# An antibody Fv against a DUF4351 protein from Fimbriiglobus ruber

The surface covered here belongs to a DUF4351 domain-containing protein from Fimbriiglobus ruber. It is a largely hydrophobic face built from two helical stretches, with charged residues at its edges and a short loop alongside. The antibody's light chain lies across the helices, and its heavy chain meets the loop.

Target sequence: MEMTESQVVNEWISRGEARGRLVGRRQSLLRLLTKRFSGAVPDEVVRFINEQESPEVLDHWFDAAVEVYTFPQFLAVLKM

Starting Fv: VH: EVQLQESGPSLVKPSQTLSLTCSVTGDSVSSNVWSWIRKFPGNKLEYMGYIIQKGNTYYHPSLKSRISITRDTSKNQYYLQLNSVTTEDTATYYCASGDGSVWGAGTTVTVSS VL: DIVLTQSPATLSVTPGDSVSLSCRASQSVFFALHWYQQKSHESPRLLIKYISTRESGIPSRFSGSGSGTDFTLSINSVETEDFGMYFCQQTDEEPYTFGGGTKLEIK

Predicted complex (target, then binder):
């Protein structure tokens, strides 16, 4: 059974909103890391963060980036 | 520009305490992570430990009973104490920023009778 | 403790040669693998952090690659100032550890 035209449009809007929330969270986390740890975030770490699809995990990583004192401590959280 | 310089004795007798100072210029000692690393004869490097901005420390497990890293914000210095040294503690000692981007010149310490 | 095994122990080359230095970890070190150069009578100098990110001021002839447990430092067209010791370091798990080093020497 095919979705109605209205159901297709509503699904596109919902996907766009979810994608926007992910992009925003990723960008905020990367900016925080740059400010806290003096310079560019390593390319491998940027890629790892940008591959995360869970807004809840990104929020957890952001909280960790506020709380830790060293970049290795932050990476330990990413690993979990 | 951040600069680090080690100072302390070059000769220490077995069973004594090795005490070293790292003088920090160009940054506050309380605003960064600071570490001690040593290099043994034969080119083996050992990460001894570090002190974080809050003042908490991490120590290598094999040194945990003998090591202390402290700081003095008024002098902008941080310190290494290593108790009960043996000839196996003979090494060049470096202070460094926590991320390894800045190192002192190193100070060679010989433990000998 | 995570053991880092560097090979070869010594690498003899002529200026202008390109070389690769190996570092193998006893377990995955995630992204936390770094490379240092140390010349005679000098302190270590950070070259590459987090596998492939060149430290500021390091010439582009130095590059890093690898993943998980196997890592490589590459030097394209070795210059006379490049001779010395090279160490890898992991900061994935405490205690942080260094490899045993590779000596790069003139043939």
């Amino acid at each position: 059974m095919e979705m109605t035209e209205s159901q297709v449009v509503n699904e596109w809007i919902s996907r766009g909103e979810a994608r926007g929330r992910l992009v925003g969270r990723r960008q905020s986390l990367l900016r925080l890391l740059t400010k806290r740890f003096s310079g560019a975030v390593p390319d491998e770490v940027v890629r790892f963060i940008n591959e995360q699809e869970s807004p809840e995990v990104l929020d957890h990583w952001f909280d960790a980036a506020v709380e830790v004192y060293t970049f290795p401590q932050f990476l330990a959280v990413l690993k979990m | 520009e951040v600069q680090l310089q080690e100072s302390g004795p070059s000769l220490v007798k077995p069973s004594q305490t090795l005490s070293l100072t790292c003088s920090v210029t160009g940054d506050s000692v309380s605003s960064n992570v600071w570490s001690w690393i040593r290099k043994f004869p034969g080119n083996k490097l050992e990460y001894m430990g570090y002190i974080i901005q809050k003042g908490n420390t991490y120590y290598h497990p094999s040194l945990k009973s003998r090591i202390s890293i402290t700081r003095d914000t008024s002098k902008n210095q941080y310190y290494l104490q290593l108790n009960s040294v043996t000839t196996e503690d003979t090494a060049t000692y470096y202070c460094a920023s926590g991320d390894g981007s800045v190192w002192g010149a190193g100070t060679t310490v010989t433990v000998s009778s | 403790d995570i053991v880092l095994t560097q090979s070869p122990a010594t690498l003899s080359v002529t200026p202008g040669d390109s070389v690769s230095l190996s570092c193998r970890a006893s377990q995955s070190v995630f992204f936390a693998l770094h490379w240092y150069q140390q010349k005679s009578h000098e302190s270590p100098r950070l070259l590459i952090k987090y596998i492939s990110t060149r430290e500021s001021g390091i010439p582009s002839r130095f590059s890093g690659s690898g993943s998980g447990t196997d890592f490589t430092l590459s030097i394209n067209s070795v210059e006379t100032e490049d001779f010395g010791m090279y160490f890898c370091q992991q900061t994935d798990e405490e205690p942080y550890t260094f490899g045993g080093g590779t000596k790069l020497e003139i043939k």

Residues are numbered sequentially along each chain, not by an antibody convention. The structures are computed, and every effect on binding is a judgment of a predicted interface, with nothing measured. Each round makes one swap in the template, meaning the best design so far.

## Heavy CDR3 and the CDR2 loops

Round 1 is heavy G98→F, in CDR3, where the glycine has no lasting contact with the target. Our model suggests that the swap enhances recognition, and it becomes part of the template. The new ring lies against target T70 and P72, probably covering surface that glycine leaves bare, and proline is a good partner for an aromatic face. Elsewhere, light F30 picks up target L75, while light D92 loosens against target K79 but keeps its salt bridge.

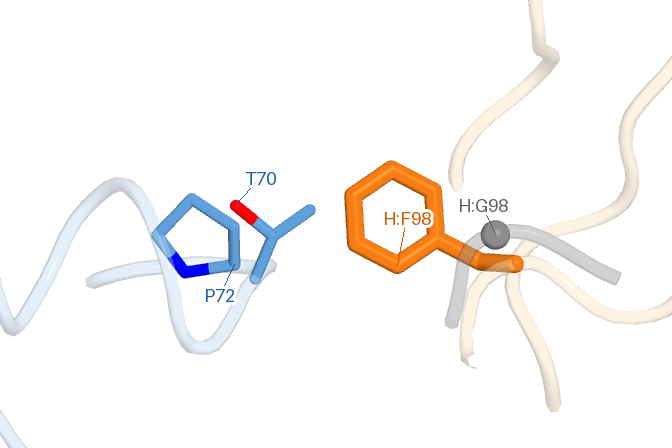
Heavy G98→F beside target T70 and P72, with the old side chain gray, the new one orange and target residues blue. The close-ups each come from a single predicted structure, whose polar contacts are dashed; the text goes by what most predictions agree on, which may be fewer bonds.

Round 2 is light Y50→F, at a CDR2 tyrosine resting on target P42, F71 and L75. With phenylalanine in place, predicted binding falls sharply, and the tyrosine stays. The ring still reaches the same residues, so the contacts do not explain the loss. The missing hydroxyl presumably matters, though no hydrogen bond from it to the target is evident.

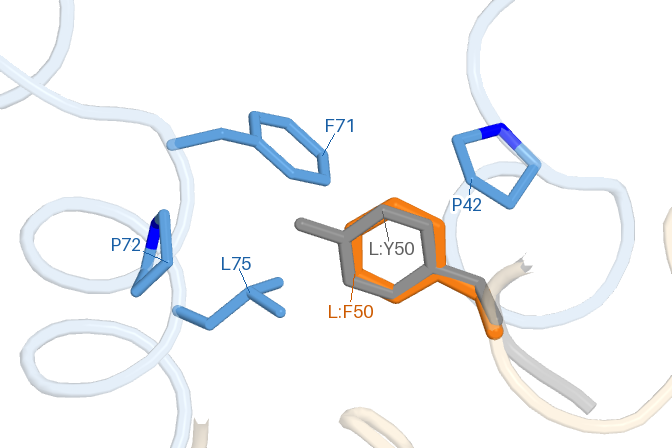
Light Y50→F with target P42, F71, P72 and L75.

Round 3 is heavy Q53→F, in CDR2, where the glutamine only grazes target Y69. The variant should bind about as well as the template, which is left as it is. The phenylalanine settles against Y69, and heavy K54 gains a hydrogen bond to the same tyrosine. Extra contact at this edge apparently adds little.

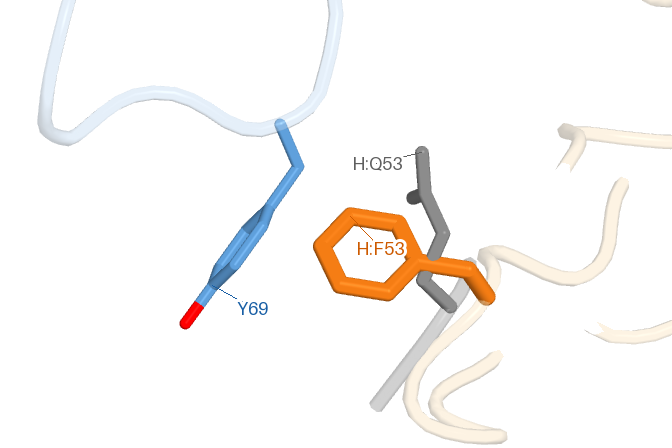
Heavy Q53→F next to target Y69.

Round 4 is heavy F98→Q, replacing the ring that covers target T70 and P72. Predicted affinity after the swap is reduced, so F98 remains. Glutamine only brushes those residues. Heavy K54 gains a hydrogen bond to target Y69, but light F30 loses target L75 and light F31 loses target V45. A flexible amide is probably a poor substitute for a broad nonpolar face.

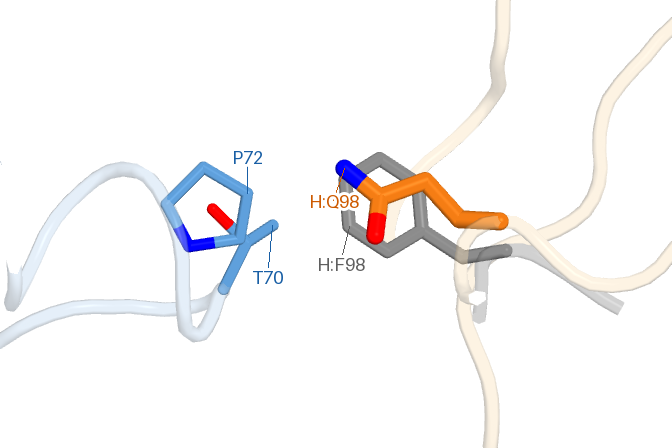
Heavy F98→Q with target T70 and P72.

## The light chain on the helical face

Round 5 is light F31→Y, at a CDR1 ring lying across target E44, V45 and F48. In the prediction, the swap seems to diminish affinity severely, and it is dropped. The model no longer places the antibody reliably, so there are no new contacts to read. One possibility is that this greasy spot has no room or partner for a hydroxyl.

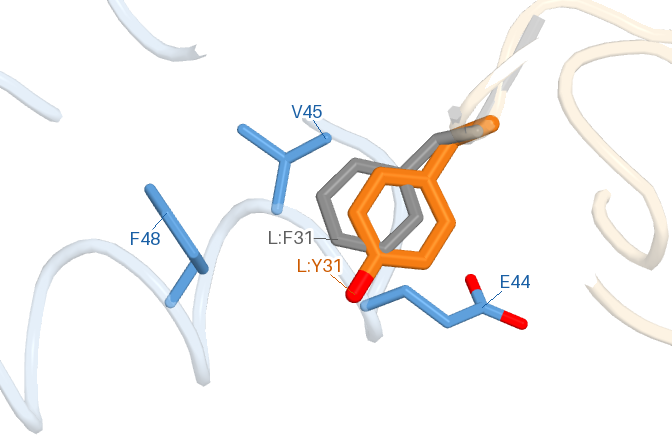
Light F31→Y with target E44, V45 and F48.

Round 6 is light F31→N, giving up the same ring over target E44, V45 and F48. Our model suggests that this greatly hinders recognition, and F31 is retained. Again the docking is uncertain. Asparagine is smaller than phenylalanine and tyrosine is larger, but both bring polar atoms, which suggests that the site prefers a purely nonpolar side chain.

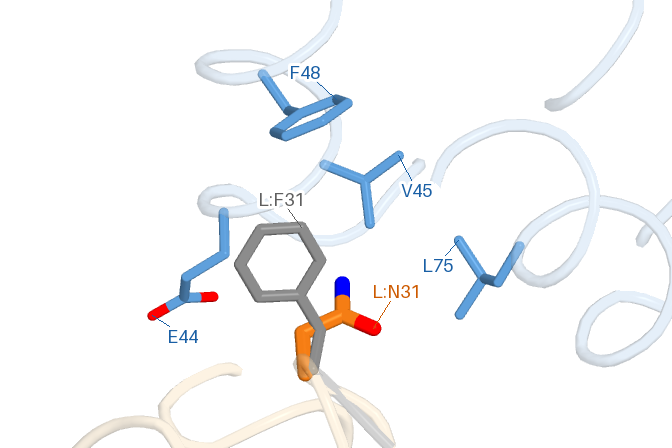
Light F31→N overlaid on the template's pose, with target E44, V45, F48 and L75.

Round 7 is light Y50→S, shortening the residue that spans target P42, F71 and L75. With serine in place, computed binding falls steeply, and the template keeps its tyrosine. No dependable arrangement of the complex emerges. Serine offers a hydroxyl without the ring, and phenylalanine the ring without the hydroxyl, so the position appears to need the whole tyrosine.

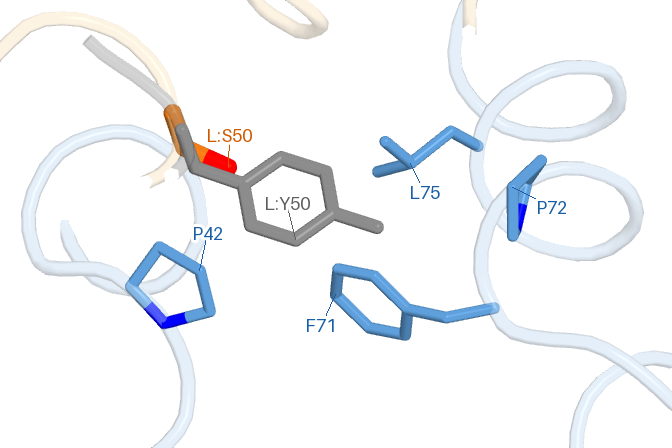
Light Y50→S with target P42, F71, P72 and L75.

## The heavy chain along the target loop

Round 8 is heavy K54→W, at a CDR2 lysine that leans on target Y69. The variant should bind less tightly than the template, and it is set aside. Tryptophan still contacts Y69, but light F30 comes away from target L75 and light F31 from target V45. The bulky indole may shift the whole Fv enough to loosen the light chain's fit.

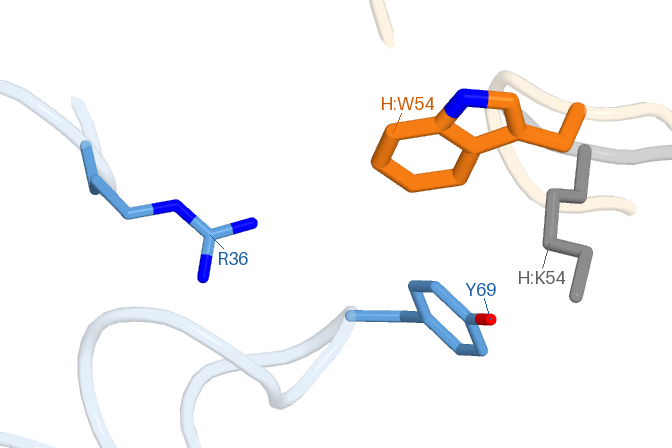
Heavy K54→W with target R36 and Y69.

Round 9 is heavy F98→Y, adding a hydroxyl to the ring over target T70 and P72. Predicted affinity after this swap is greatly reduced, and phenylalanine stays. Tyrosine keeps both contacts and even forms a hydrogen bond to T70, so the contacts alone do not account for the result. Together with the glutamine result, it hints that polar groups are costly here, perhaps because they must shed water.

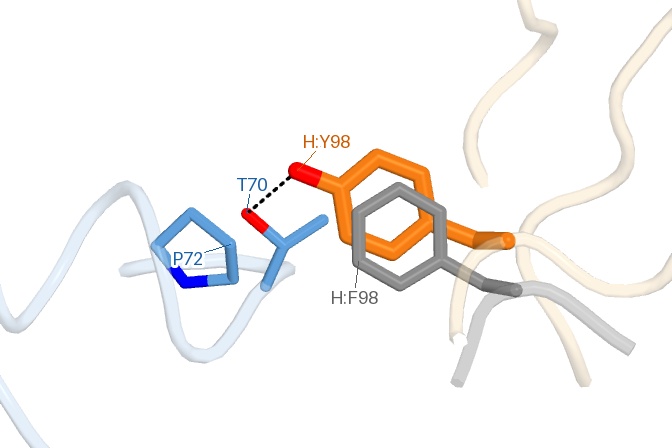
Heavy F98→Y with target T70 and P72.

Round 10 is heavy I52→D, where the CDR2 isoleucine sits against target Y69. The swap seems to diminish modelled affinity and is not kept. Aspartate remains in touch with Y69, and light D92 moves back against target K79. A carboxylate probably suits the aromatic ring less well than isoleucine's hydrocarbon does.

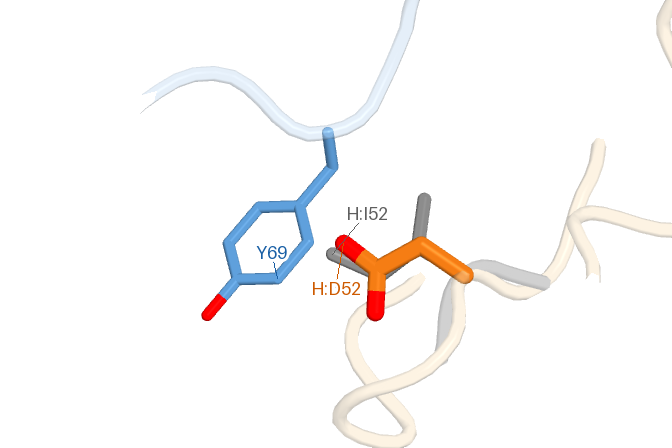
Heavy I52→D against target Y69.

## The light chain around target K79

Round 11 is light F30→Q, at a CDR1 ring nestled among target F48, L75, L78 and K79. Our model suggests that the swap badly hinders recognition, so the template is unchanged. The antibody's position becomes uncertain. Phenylalanine bridges the two helical stretches here, and glutamine likely cannot supply the nonpolar surface to do that.

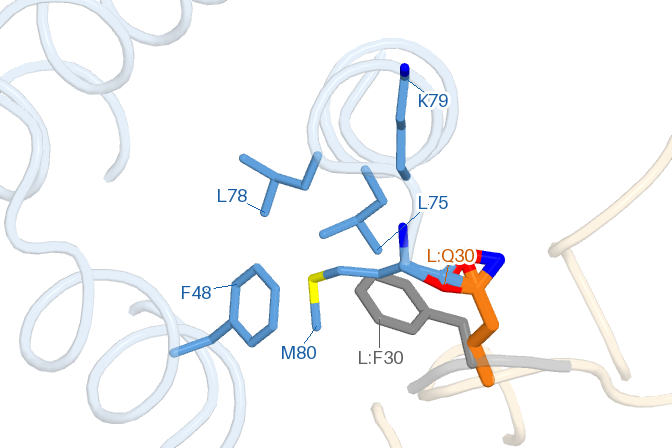
Light F30→Q with target F48, L75, L78, K79 and M80.

Round 12 is light D92→I, at the CDR3 aspartate that forms a salt bridge with target K79. With isoleucine in place, predicted binding rises, and the swap joins the template. The isoleucine fits against target L75, A76 and K79. Light S28 gains a backbone hydrogen bond with K79 and light T91 reaches target P72, while light T53 loses target P42. A salt bridge near solvent is often worth little, and extending the hydrophobic contact probably more than repays its loss.

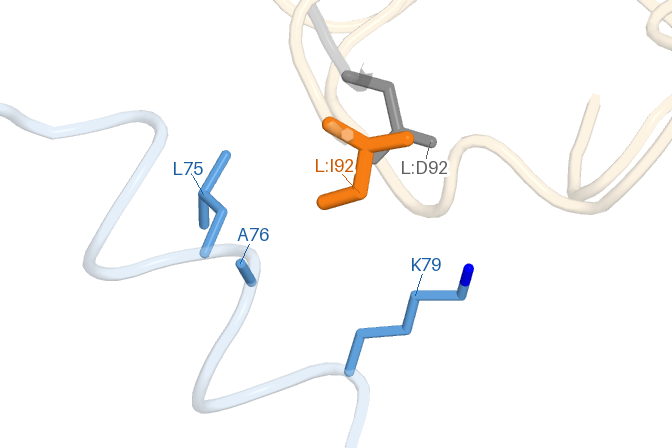
Light D92→I with target L75, A76 and K79.

Round 13 is light F30→E, again replacing the ring among target F48, L75, L78 and K79. This variant should bind far less tightly than the template, and F30 stays. The model cannot settle on how the pair fits together. Glutamate could in principle pair with K79, but as with glutamine, removing the ring from a hydrophobic patch seems to dominate.

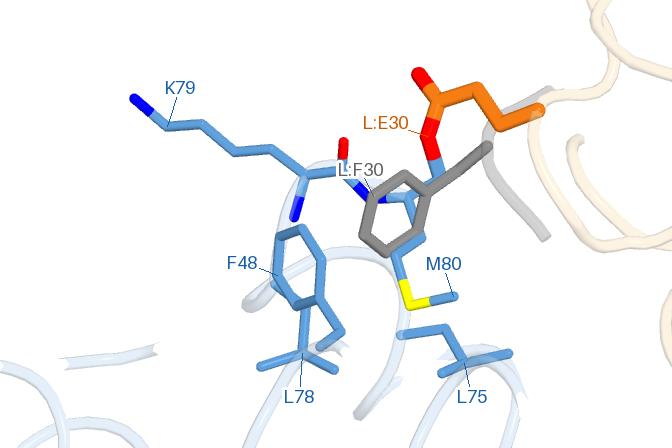
Light F30→E with target F48, L75, L78, K79 and M80.

## The rim of the interface

Round 14 is heavy V33→K, in CDR1, where the valine by now makes only glancing contact with target T70. Predicted affinity after the swap is improved, and the lysine is carried forward. It rests against T70 with no salt bridge or hydrogen bond evident. The likely benefit is reach, with the longer aliphatic stem closing a gap that valine leaves.

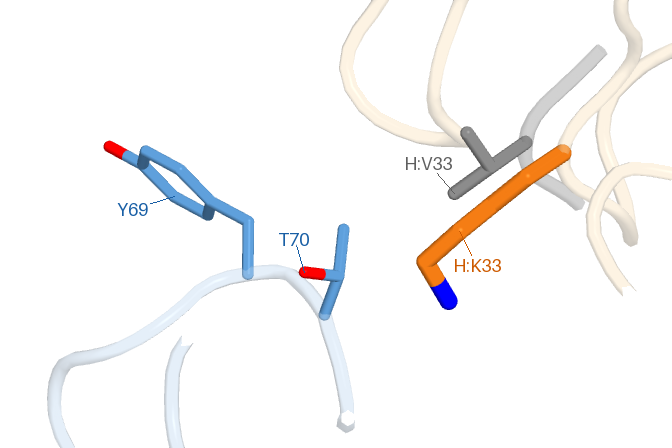
Heavy V33→K with target Y69 and T70.

Round 15 is light E94→L, at a CDR3 glutamate that makes no persistent contact with the target. The swap seems to diminish computed affinity drastically, and the glutamate is kept. The complex no longer has a trustworthy geometry, which the contacts cannot explain. E94 may support the loop's shape or the local charge balance, but that is conjecture.

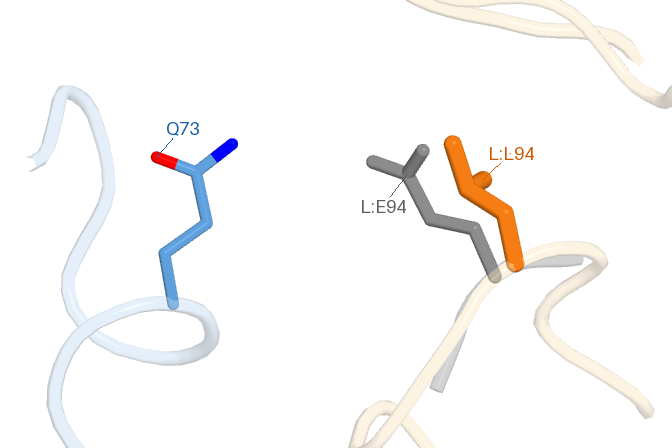
Light E94→L overlaid on the template's pose, with target Q73.

Round 16 is heavy Y58→N, at a CDR2 tyrosine that likewise has no regular partner on the target. Our model suggests that recognition is essentially unaffected, and the template stands. Asparagine also stays clear of the target, so this position probably lies outside the working interface.

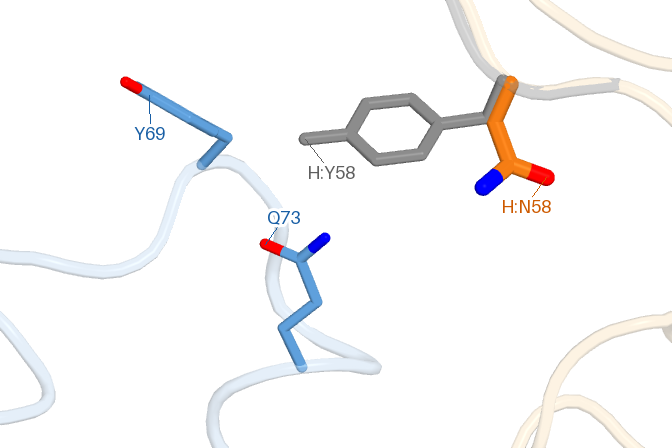
Heavy Y58→N with target Y69 and Q73.

Round 17 is light S52→T, at the CDR2 serine that hydrogen bonds to target E44. With threonine in place, predicted binding stays about level, and serine is retained. Threonine makes the same hydrogen bond, and its extra methyl group appears neither to help nor to get in the way.

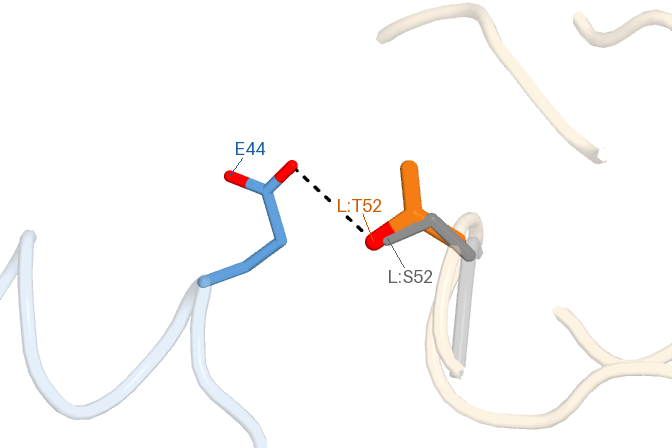
Light S52→T with target E44.

## The whole complex

The best design is the template reached in round 14, carrying heavy G98→F, heavy V33→K and light D92→I. It is predicted to bind far better than the starting Fv, and its interface is modelled with confidence.

Final Fv: VH: EVQLQESGPSLVKPSQTLSLTCSVTGDSVSSNKWSWIRKFPGNKLEYMGYIIQKGNTYYHPSLKSRISITRDTSKNQYYLQLNSVTTEDTATYYCASFDGSVWGAGTTVTVSS VL: DIVLTQSPATLSVTPGDSVSLSCRASQSVFFALHWYQQKSHESPRLLIKYISTRESGIPSRFSGSGSGTDFTLSINSVETEDFGMYFCQQTIEEPYTFGGGTKLEIK

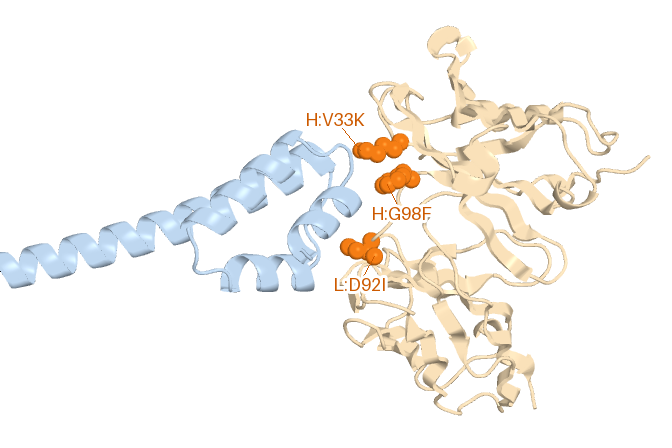
The final complex, with the target pale blue, the antibody pale orange and the side chains that differ from the start as orange spheres.

## What this target wants

On the helical face, the predictions favor aromatic side chains from the light chain: F30 among target F48, L75, L78 and K79, F31 over target E44, V45 and F48, and Y50 on target P42, F71 and L75. Beside them, light 92 does better with isoleucine than with a charge partner for target K79. At light 52, either serine or threonine supplies the hydroxyl for target E44.

On the heavy side, they favor phenylalanine at 98 over target T70 and P72, the reach of lysine at 33, and isoleucine at 52 against target Y69. Heavy 53 and 58 tolerate the swaps tried.

The predictions argue against polar replacements at light 30, light 31 and heavy 98, against aspartate at heavy 52, and against tryptophan at heavy 54. They also warn against treating phenylalanine and tyrosine as interchangeable, since that exchange is very costly at light 31, light 50 and heavy 98. Light E94 is best left alone, even though it has no steady hold on the target.